Side-chain preferences of a nanobody directed at an anti-anti-sigma factor

The nanobody covers a largely helical surface of an anti-anti-sigma factor from Streptomycetaceae. Two segments of the target supply this surface, which mixes leucine, isoleucine and valine side chains with polar and charged ones. All structures and effects on binding described here are computed estimates, and none has been tested in the laboratory.

Target sequence: MSTQHDAPGDPLAGELPRIVAPHGDLDADTLGPLRHALTEAADAGQVVVLDARGITFADSSFLNLLLSTHQRTDLRVAAVPPQLARLLRIVGVDQVLKVYTTAEEALTA

Starting nanobody sequence: QLQLVESGGGLVQAGGSMRLSCAASRNIDNLDGGWHRQAPGKQRELVAIIVSEKISYADSVKGRFTISRDNTKNTVYLQMNSLKVEDTAVYYCAAVDPSRFERYWGQGTQVTVSS

This is the structural model for those sequences.
């Protein structure tokens, strides 16, 4: 069994969507890992699919991060739970972000 | 309770400028802010938002409109430059408390852009 892959610098990294699936409550105290992942993907010019299925709470810090990512790369938000969907709507972020029912739809957009 | 009062609307010729103000009845530093508009026969649509200091605009107004906030006056502004007839609408100020799922609207101010 070979463990050898193409060398450092995957030439297709910037063309492949990056799927990020945070879970739990997302606020200023817990947002660090997600911020890091989104920043890395944006730095690489990747399409990002944020699978929101597991998000249980979010605040304006999370919304700010999504807007910042949207301005840097192709951010696609998928599987938004009903309460988070209401937050996006009342703030108006749903009219700025690209939102999809499923991660599969977001990947093939 | 929160009251929002828009002012600054009126009639302006295409290519002109106008500044809208939205005065809040109390401190709004912890709220998300925004401007929306509704043209005759159309749904209310987003113009601009401020979310934790991050500003976003609808594509139709980018580069022409600027949202800002003066925290010492509890006021949100919309500077509108290079106005087009298509910008004719009633403009509404909005403030959102995301922790309570509450959105507050002003009464709206009419902006009419003549050719």
């Amino acid at each position: 069994m070979s463990t050898q892959h193409d060398a450092p610098g995957d030439p297709l990294a910037g063309e492949l969507p990056r799927i990020v699936a945070p879970h739990g409550d997302l606020d200023a105290d817990t947002l660090g890992p997600l911020r890091h992942a989104l920043t890395e993907a944006a730095d690489a010019g990747q399409v990002v699919v944020l699978d929101a299925r597991g998000i249980t709470f979010a605040d304006s810090s999370f919304l700010n991060l999504l807007l910042s990512t949207h301005q840097r790369t192709d951010l696609r938000v998928a599987a938004v739970p009903p309460q988070l969907a209401r937050l996006l709507r009342i703030v108006g972020v749903d009219q700025v972000l690209k939102v999809y029912t499923t991660a599969e739809e977001a990947l093939t957009a | 309770q929160l009251q929002l009062v828009e002012s600054g609307g009126g009639l302006v010729q295409a290519g002109g400028s106008m500044r809208l103000s939205c005065a809040a009845s109390r401190n709004i530093d912890n709220l998300d802010g925004g401007w929306h508009r509704q043209a005759p026969g159309k749904q209310r649509e987003l113009v601009a938002i401020i979310v934790s200091e991050k500003i976003s605009y609808a594509d139709s107004v980018k580069g022409r409109f600027t949202i800002s906030r003066d925290n010492t006056k509890n006021t949100v502004y919309l500077q509108m430059n290079s106005l087009k007839v298509e910008d004719t609408a009633v403009y509404y100020c909005a403030a959102v408390d995301p922790s309570r799922f509450e959105r507050y609207w002003g009464q709206g101010t009419q902006v009419t852009v003549s050719s």

Numbering is sequential along each chain rather than by an antibody scheme. At the start, the binder's CDR2 lies along the target helix bearing Ser60, Leu63, Asn64, Leu67 and Gln71, while CDR3 covers target Arg86, Leu87, Ile90 and Val91. Binder Asp32 in CDR1 and Leu46 in the framework reach target Ser60 and Gln95, respectively. Each mutant is made from, and compared with, the working design, meaning the best sequence so far.

1. Ile49→Lys, in CDR2, sharply decreases predicted affinity and is not kept. The isoleucine rests against target Val93, whereas the mutant cannot be placed reliably on the target, so its contacts are unknown. A charge probably suits this nonpolar patch poorly.

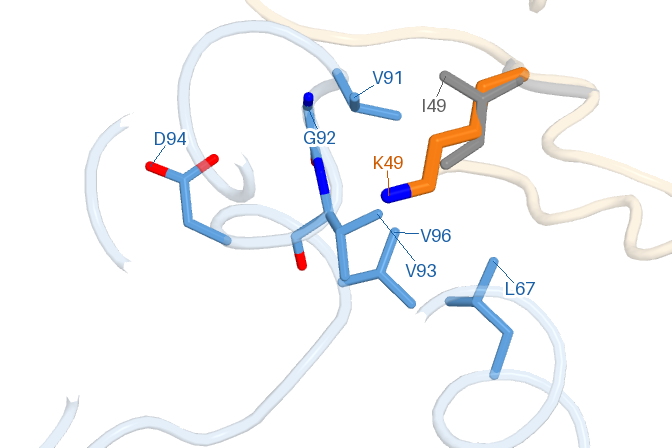
Ile49→Lys is overlaid on the earlier design's pose near target Leu67, Val91, Val93 and Val96, with the old side chain gray, the new one orange and target residues blue. Here and below, any dashes link polar atoms that lie close in one sampled model; a bond that most other predictions lack is treated as absent in the text.

2. Pro98→Glu, in CDR3, leaves predicted affinity about the same, and proline stays. Proline only grazes target Ser60 and Leu87, while glutamate meets them more fully and hydrogen-bonds to the Ser60 backbone. The cost of partly burying a carboxylate may cancel that gain.

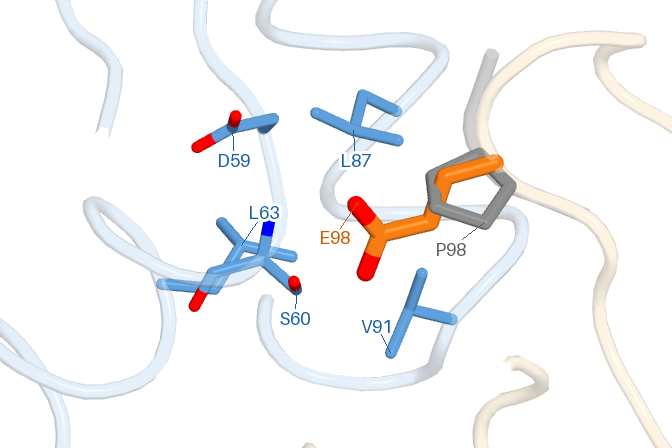
Pro98→Glu is shown with target Asp59, Ser60, Leu63 and Leu87.

3. The CDR3 mutant Phe101→Val is predicted to bind better and becomes the working design. Phenylalanine spreads across target Gln83, Arg86, Leu87 and Ile90. Valine retains only Arg86 and Ile90, but its backbone gains a hydrogen bond to Arg86. Elsewhere, binder Ile49 reaches target Val91 and binder Val51 settles against target Asn64, although binder Arg103 loses its bond to the target Arg89 backbone. The smaller side chain may let the loops seat more comfortably.

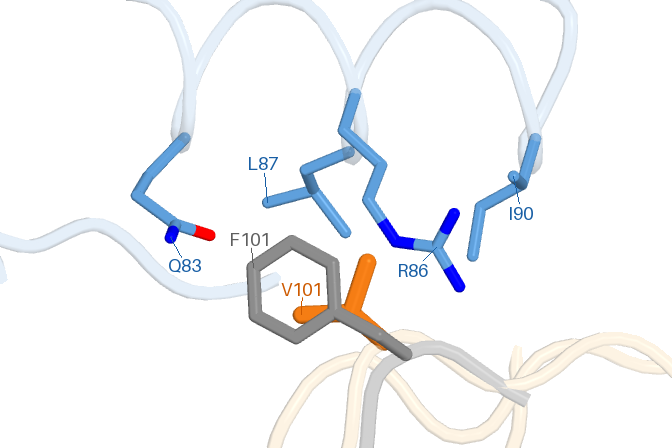
Phe101→Val is shown with target Gln83, Arg86, Leu87 and Ile90.

4. With Lys54→Thr, in CDR2, predicted affinity increases, and the substitution is carried forward. Lysine stretches along target Asn64, Leu67 and Ser68, hydrogen-bonding to Ser68 and Gln71. Threonine keeps the Leu67 contact and bonds to Asn64, which loses its link to the backbone of binder Val51. A compact residue with a hydroxyl and a methyl plausibly matches this mixed surface while sacrificing less flexibility than lysine.

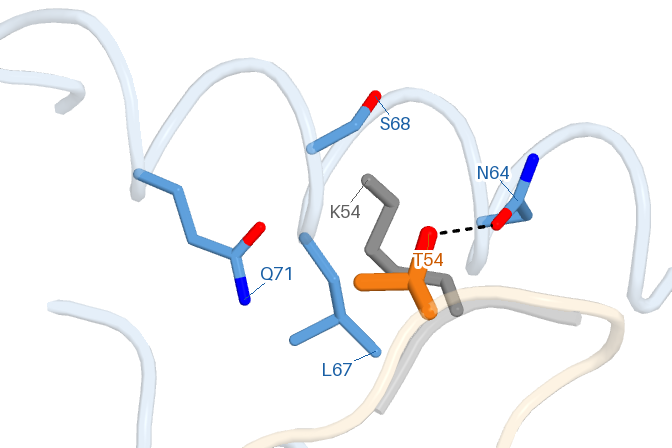
Lys54→Thr appears beside target Asn64, Leu67, Ser68 and Gln71.

5. Asp32→Tyr, in CDR1, lowers predicted affinity, so aspartate remains. Aspartate hydrogen-bonds to target Ser60; tyrosine bonds to that residue's backbone and also reaches target Leu63 and Val91. Binder Val51 and Ser52 lose contact with target Asn64, while binder Thr54 moves against it. The ring may make its new contacts at the expense of the fit of CDR2.

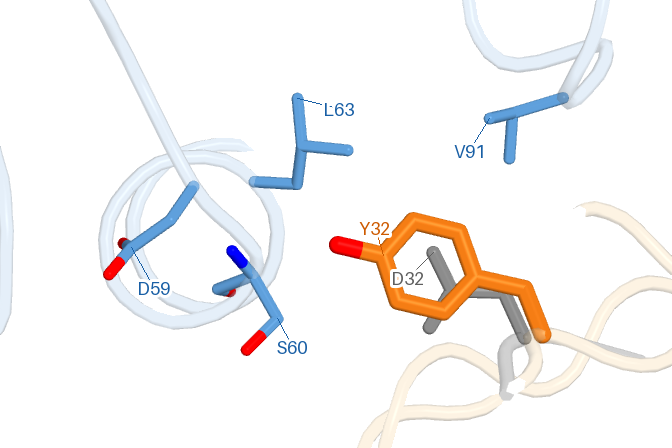
Asp32→Tyr is shown with target Asp59, Ser60, Leu63 and Val91.

6. The CDR2 mutant Ser56→Glu is predicted to bind about as well as the working design and is not adopted. Glutamate preserves serine's contact with target Val96 and adds a hydrogen bond to target Gln71, while binder Ile49 parts from target Val91. The new bond may merely replace bonds to water.

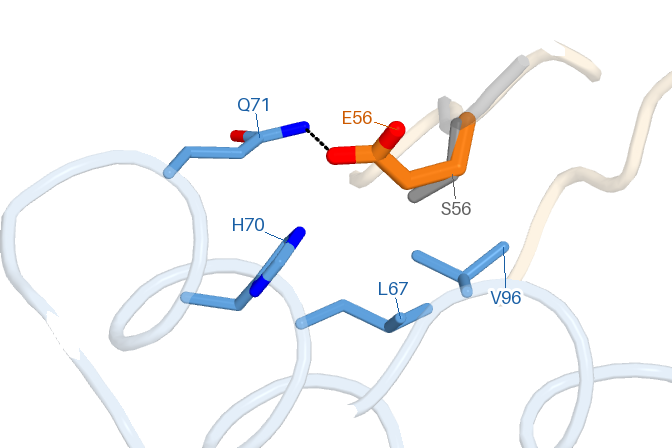
Ser56→Glu appears near target Leu67, His70, Gln71 and Val96.

7. Thr54→His makes the nanobody less likely to bind, by the model, and threonine stays. Histidine touches target Leu67 and Gln71 but gives up the hydrogen bond to Asn64. The backbone of binder Val51 regains its bond to Asn64, yet binder Leu46 and Ile55 lose their backbone bonds to target Gln95 and Gln71. These scattered changes suggest that the ring shifts the binder.

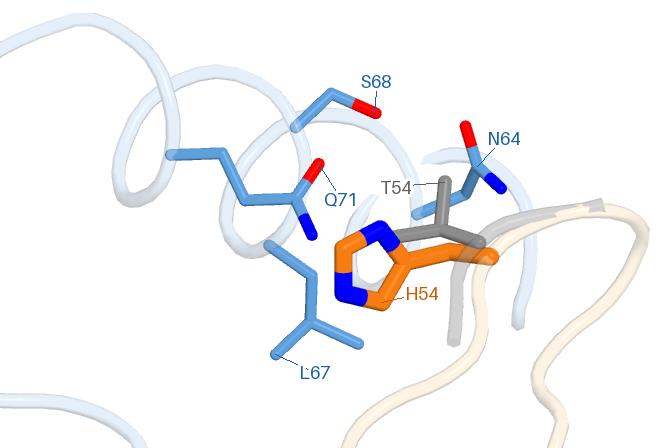
Thr54→His is shown with target Asn64, Leu67, Ser68 and Gln71.

8. After Val51→Leu, in CDR2, predicted affinity is essentially unchanged, and valine is retained. Leucine keeps contact with target Leu63, Asn64 and Leu67 but not Ser60. Binder Ser52 and the backbone of binder Glu53 gain hydrogen bonds to Asn64, so the loop appears to adjust to the extra carbon without net benefit.

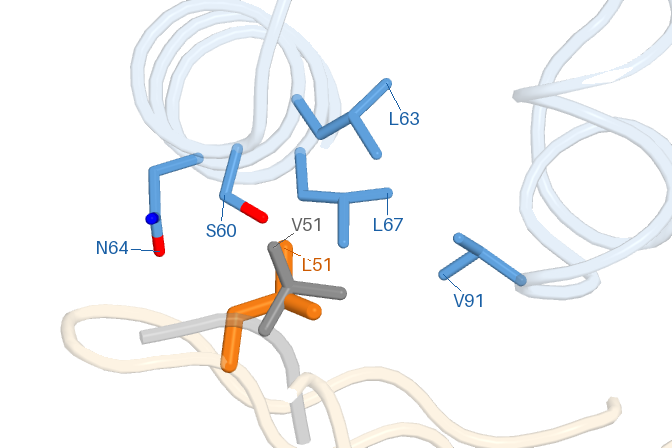
Val51→Leu appears among target Ser60, Leu63, Asn64 and Leu67.

9. The Val51→Phe mutant is predicted to bind far worse and is discarded. Valine nestles among target Ser60, Leu63, Asn64 and Leu67, but with phenylalanine the model finds no dependable arrangement of the complex. Since leucine is tolerated, the likely obstacle is the size and rigidity of the ring.

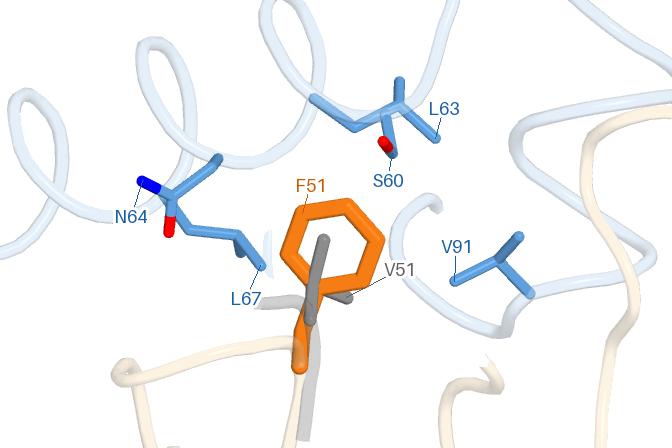
Val51→Phe is shown with target Ser60, Leu63, Asn64 and Leu67.

10. Pro98→Met increases predicted affinity and enters the working design. Where proline scarcely reaches the surface, methionine lies against target Asp59, Ser60, Leu63 and Leu87, although binder Val101 loses its hold on target Arg86. Glutamate also extends to this patch without benefit, which suggests that the advantage comes from a flexible, nonpolar side chain meeting the leucines.

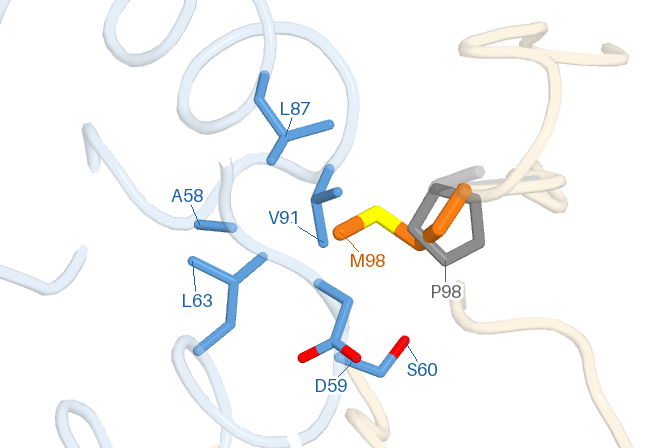
Pro98→Met appears among target Asp59, Ser60, Leu63 and Leu87.

11. Val51→Leu, now made alongside binder Met98, again has little effect on predicted affinity, and valine stays. Either side chain contacts target Leu63, Asn64 and Leu67. Binder Ile49 gains contact with target Leu67 and Gly92, and binder Ser52 bonds to Asn64, but binder Asp32 loses its bond to target Ser60. Such changes seem to balance.

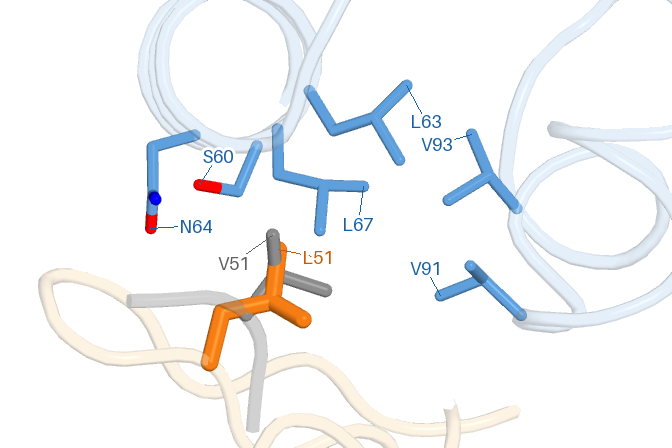
Val51→Leu is shown with target Leu63, Asn64, Leu67, Val91 and Val93.

12. With Thr54→Ser, predicted affinity is lower, so the working design stands. Serine keeps the same side-chain and backbone hydrogen bonds to target Asn64 and still touches Leu67, so the contacts do not explain the result. Threonine's methyl may fill space or help orient the hydroxyl.

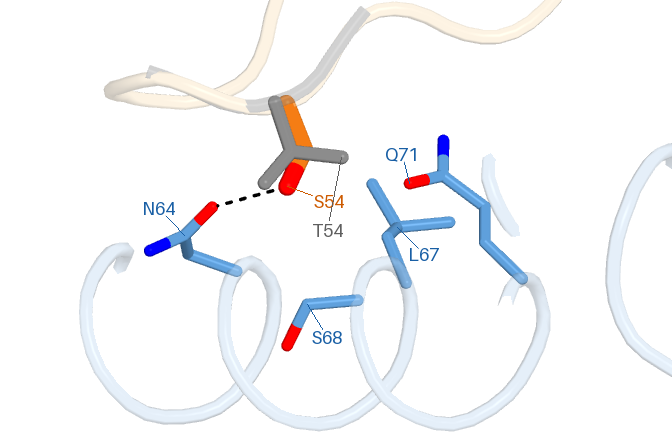
Thr54→Ser appears beside target Asn64, Leu67, Ser68 and Gln71.

13. Ser56→Lys brings a large decrease in predicted affinity and is rejected. Serine sits against target Val96, while the mutant's placement is too uncertain to assign contacts. Because glutamate is accommodated here, lysine's positive charge or longer reach is a likelier cause than the loss of serine itself.

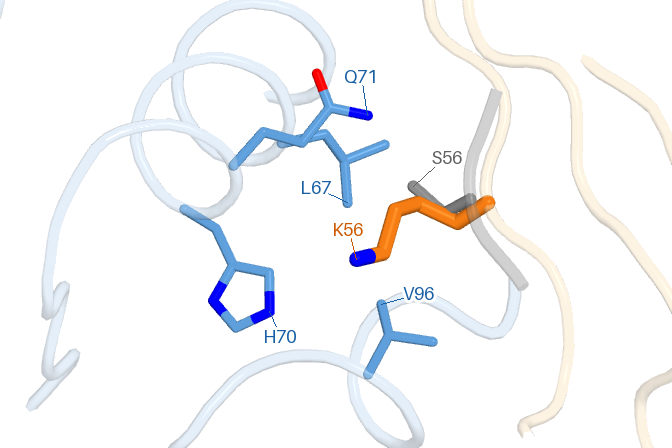
Ser56→Lys is shown with target Leu67, His70, Gln71 and Val96.

14. The Thr54→Leu mutant is predicted to bind worse and is set aside. Leucine touches target Leu67 and Ser68, but the position no longer hydrogen-bonds to Asn64, which turns to the backbones of binder Val51 and Ser52. Binder Ile49 and Ser56 also lose contact with target Val93 and Val96. Together, the variants at this position suggest a need for both threonine's hydroxyl and its short, branched shape.

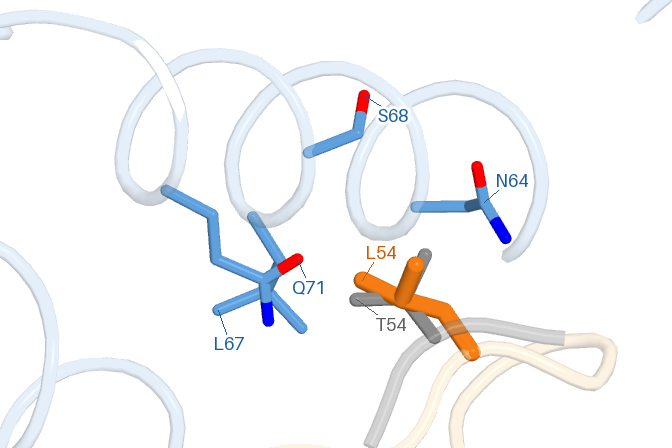
Thr54→Leu appears beside target Asn64, Leu67, Ser68 and Gln71.

15. Val96→Ile, in the binder's CDR3, decreases predicted affinity, and valine is kept. Both residues contact target Ile90 and Val91, offering no direct explanation. Binder Ile49 moves from target Val93 to Val91, hinting that the added carbon disturbs neighboring packing.

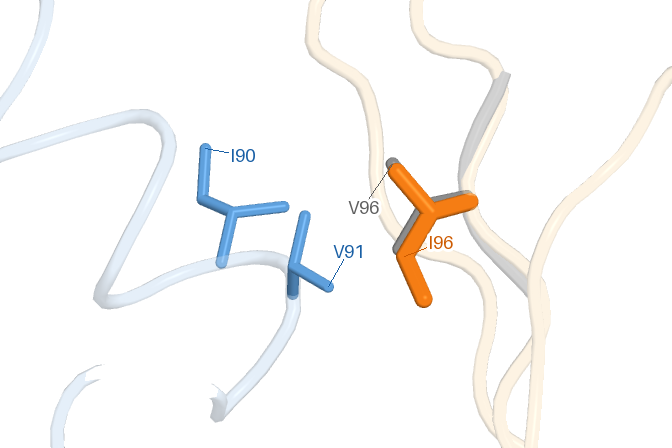
Binder Val96→Ile is shown with target Ile90 and Val91.

16. With Glu53→Arg, in CDR2, predicted affinity holds steady, and the substitution is not adopted. Each side chain only brushes target Asn64, which probably explains why reversing the charge matters so little.

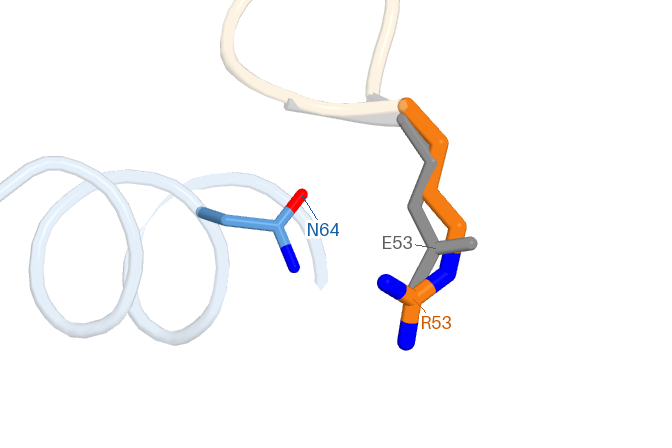
Glu53→Arg appears near target Asn64.

The best design overall carries Lys54→Thr, Pro98→Met and Phe101→Val. Its predicted affinity is far higher than that of the starting nanobody, and its interface is modeled with confidence.

Final nanobody sequence: QLQLVESGGGLVQAGGSMRLSCAASRNIDNLDGGWHRQAPGKQRELVAIIVSETISYADSVKGRFTISRDNTKNTVYLQMNSLKVEDTAVYYCAAVDMSRVERYWGQGTQVTVSS

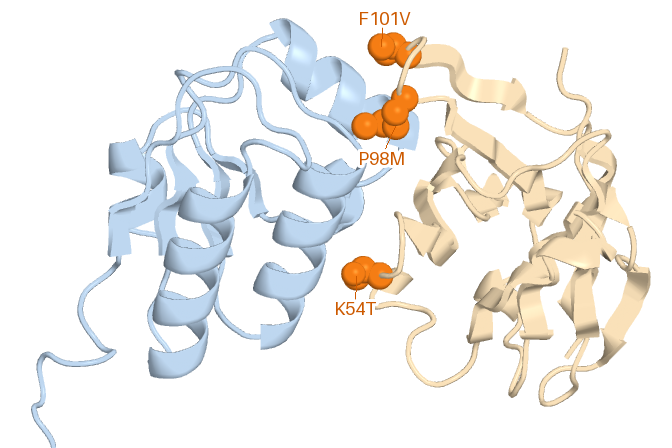
The final complex is shown with the target pale blue, the binder pale orange and the side chains that differ from the start as orange spheres.

Against this target, the predictions favor modestly sized nonpolar side chains bordered by hydrogen bonds. Binder Ile49 meets target Val93, valine or leucine at binder position 51 covers target Leu63 and Leu67, and binder Val96 lies against target Ile90 and Val91. Binder position 98 favors methionine, which reaches target Leu63 and Leu87, and position 101 favors valine over phenylalanine. Threonine is preferred at binder position 54, where it bonds to target Asn64 and touches Leu67. Further hydrogen bonds join binder Asp32 to target Ser60, the backbones of binder Leu46 and Ile55 to target Gln95 and Gln71, and binder Arg103 to the target backbone at Arg89 and Ile90.

In the binder, the predictions argue most strongly against lysine at 49 or 56 and phenylalanine at 51. They also disfavor tyrosine at 32, isoleucine at 96, and lysine, histidine, serine or leucine at 54. Position 53 accepts either charge, and the extra hydrogen bonds offered by glutamate at 56 or 98 bring no predicted advantage.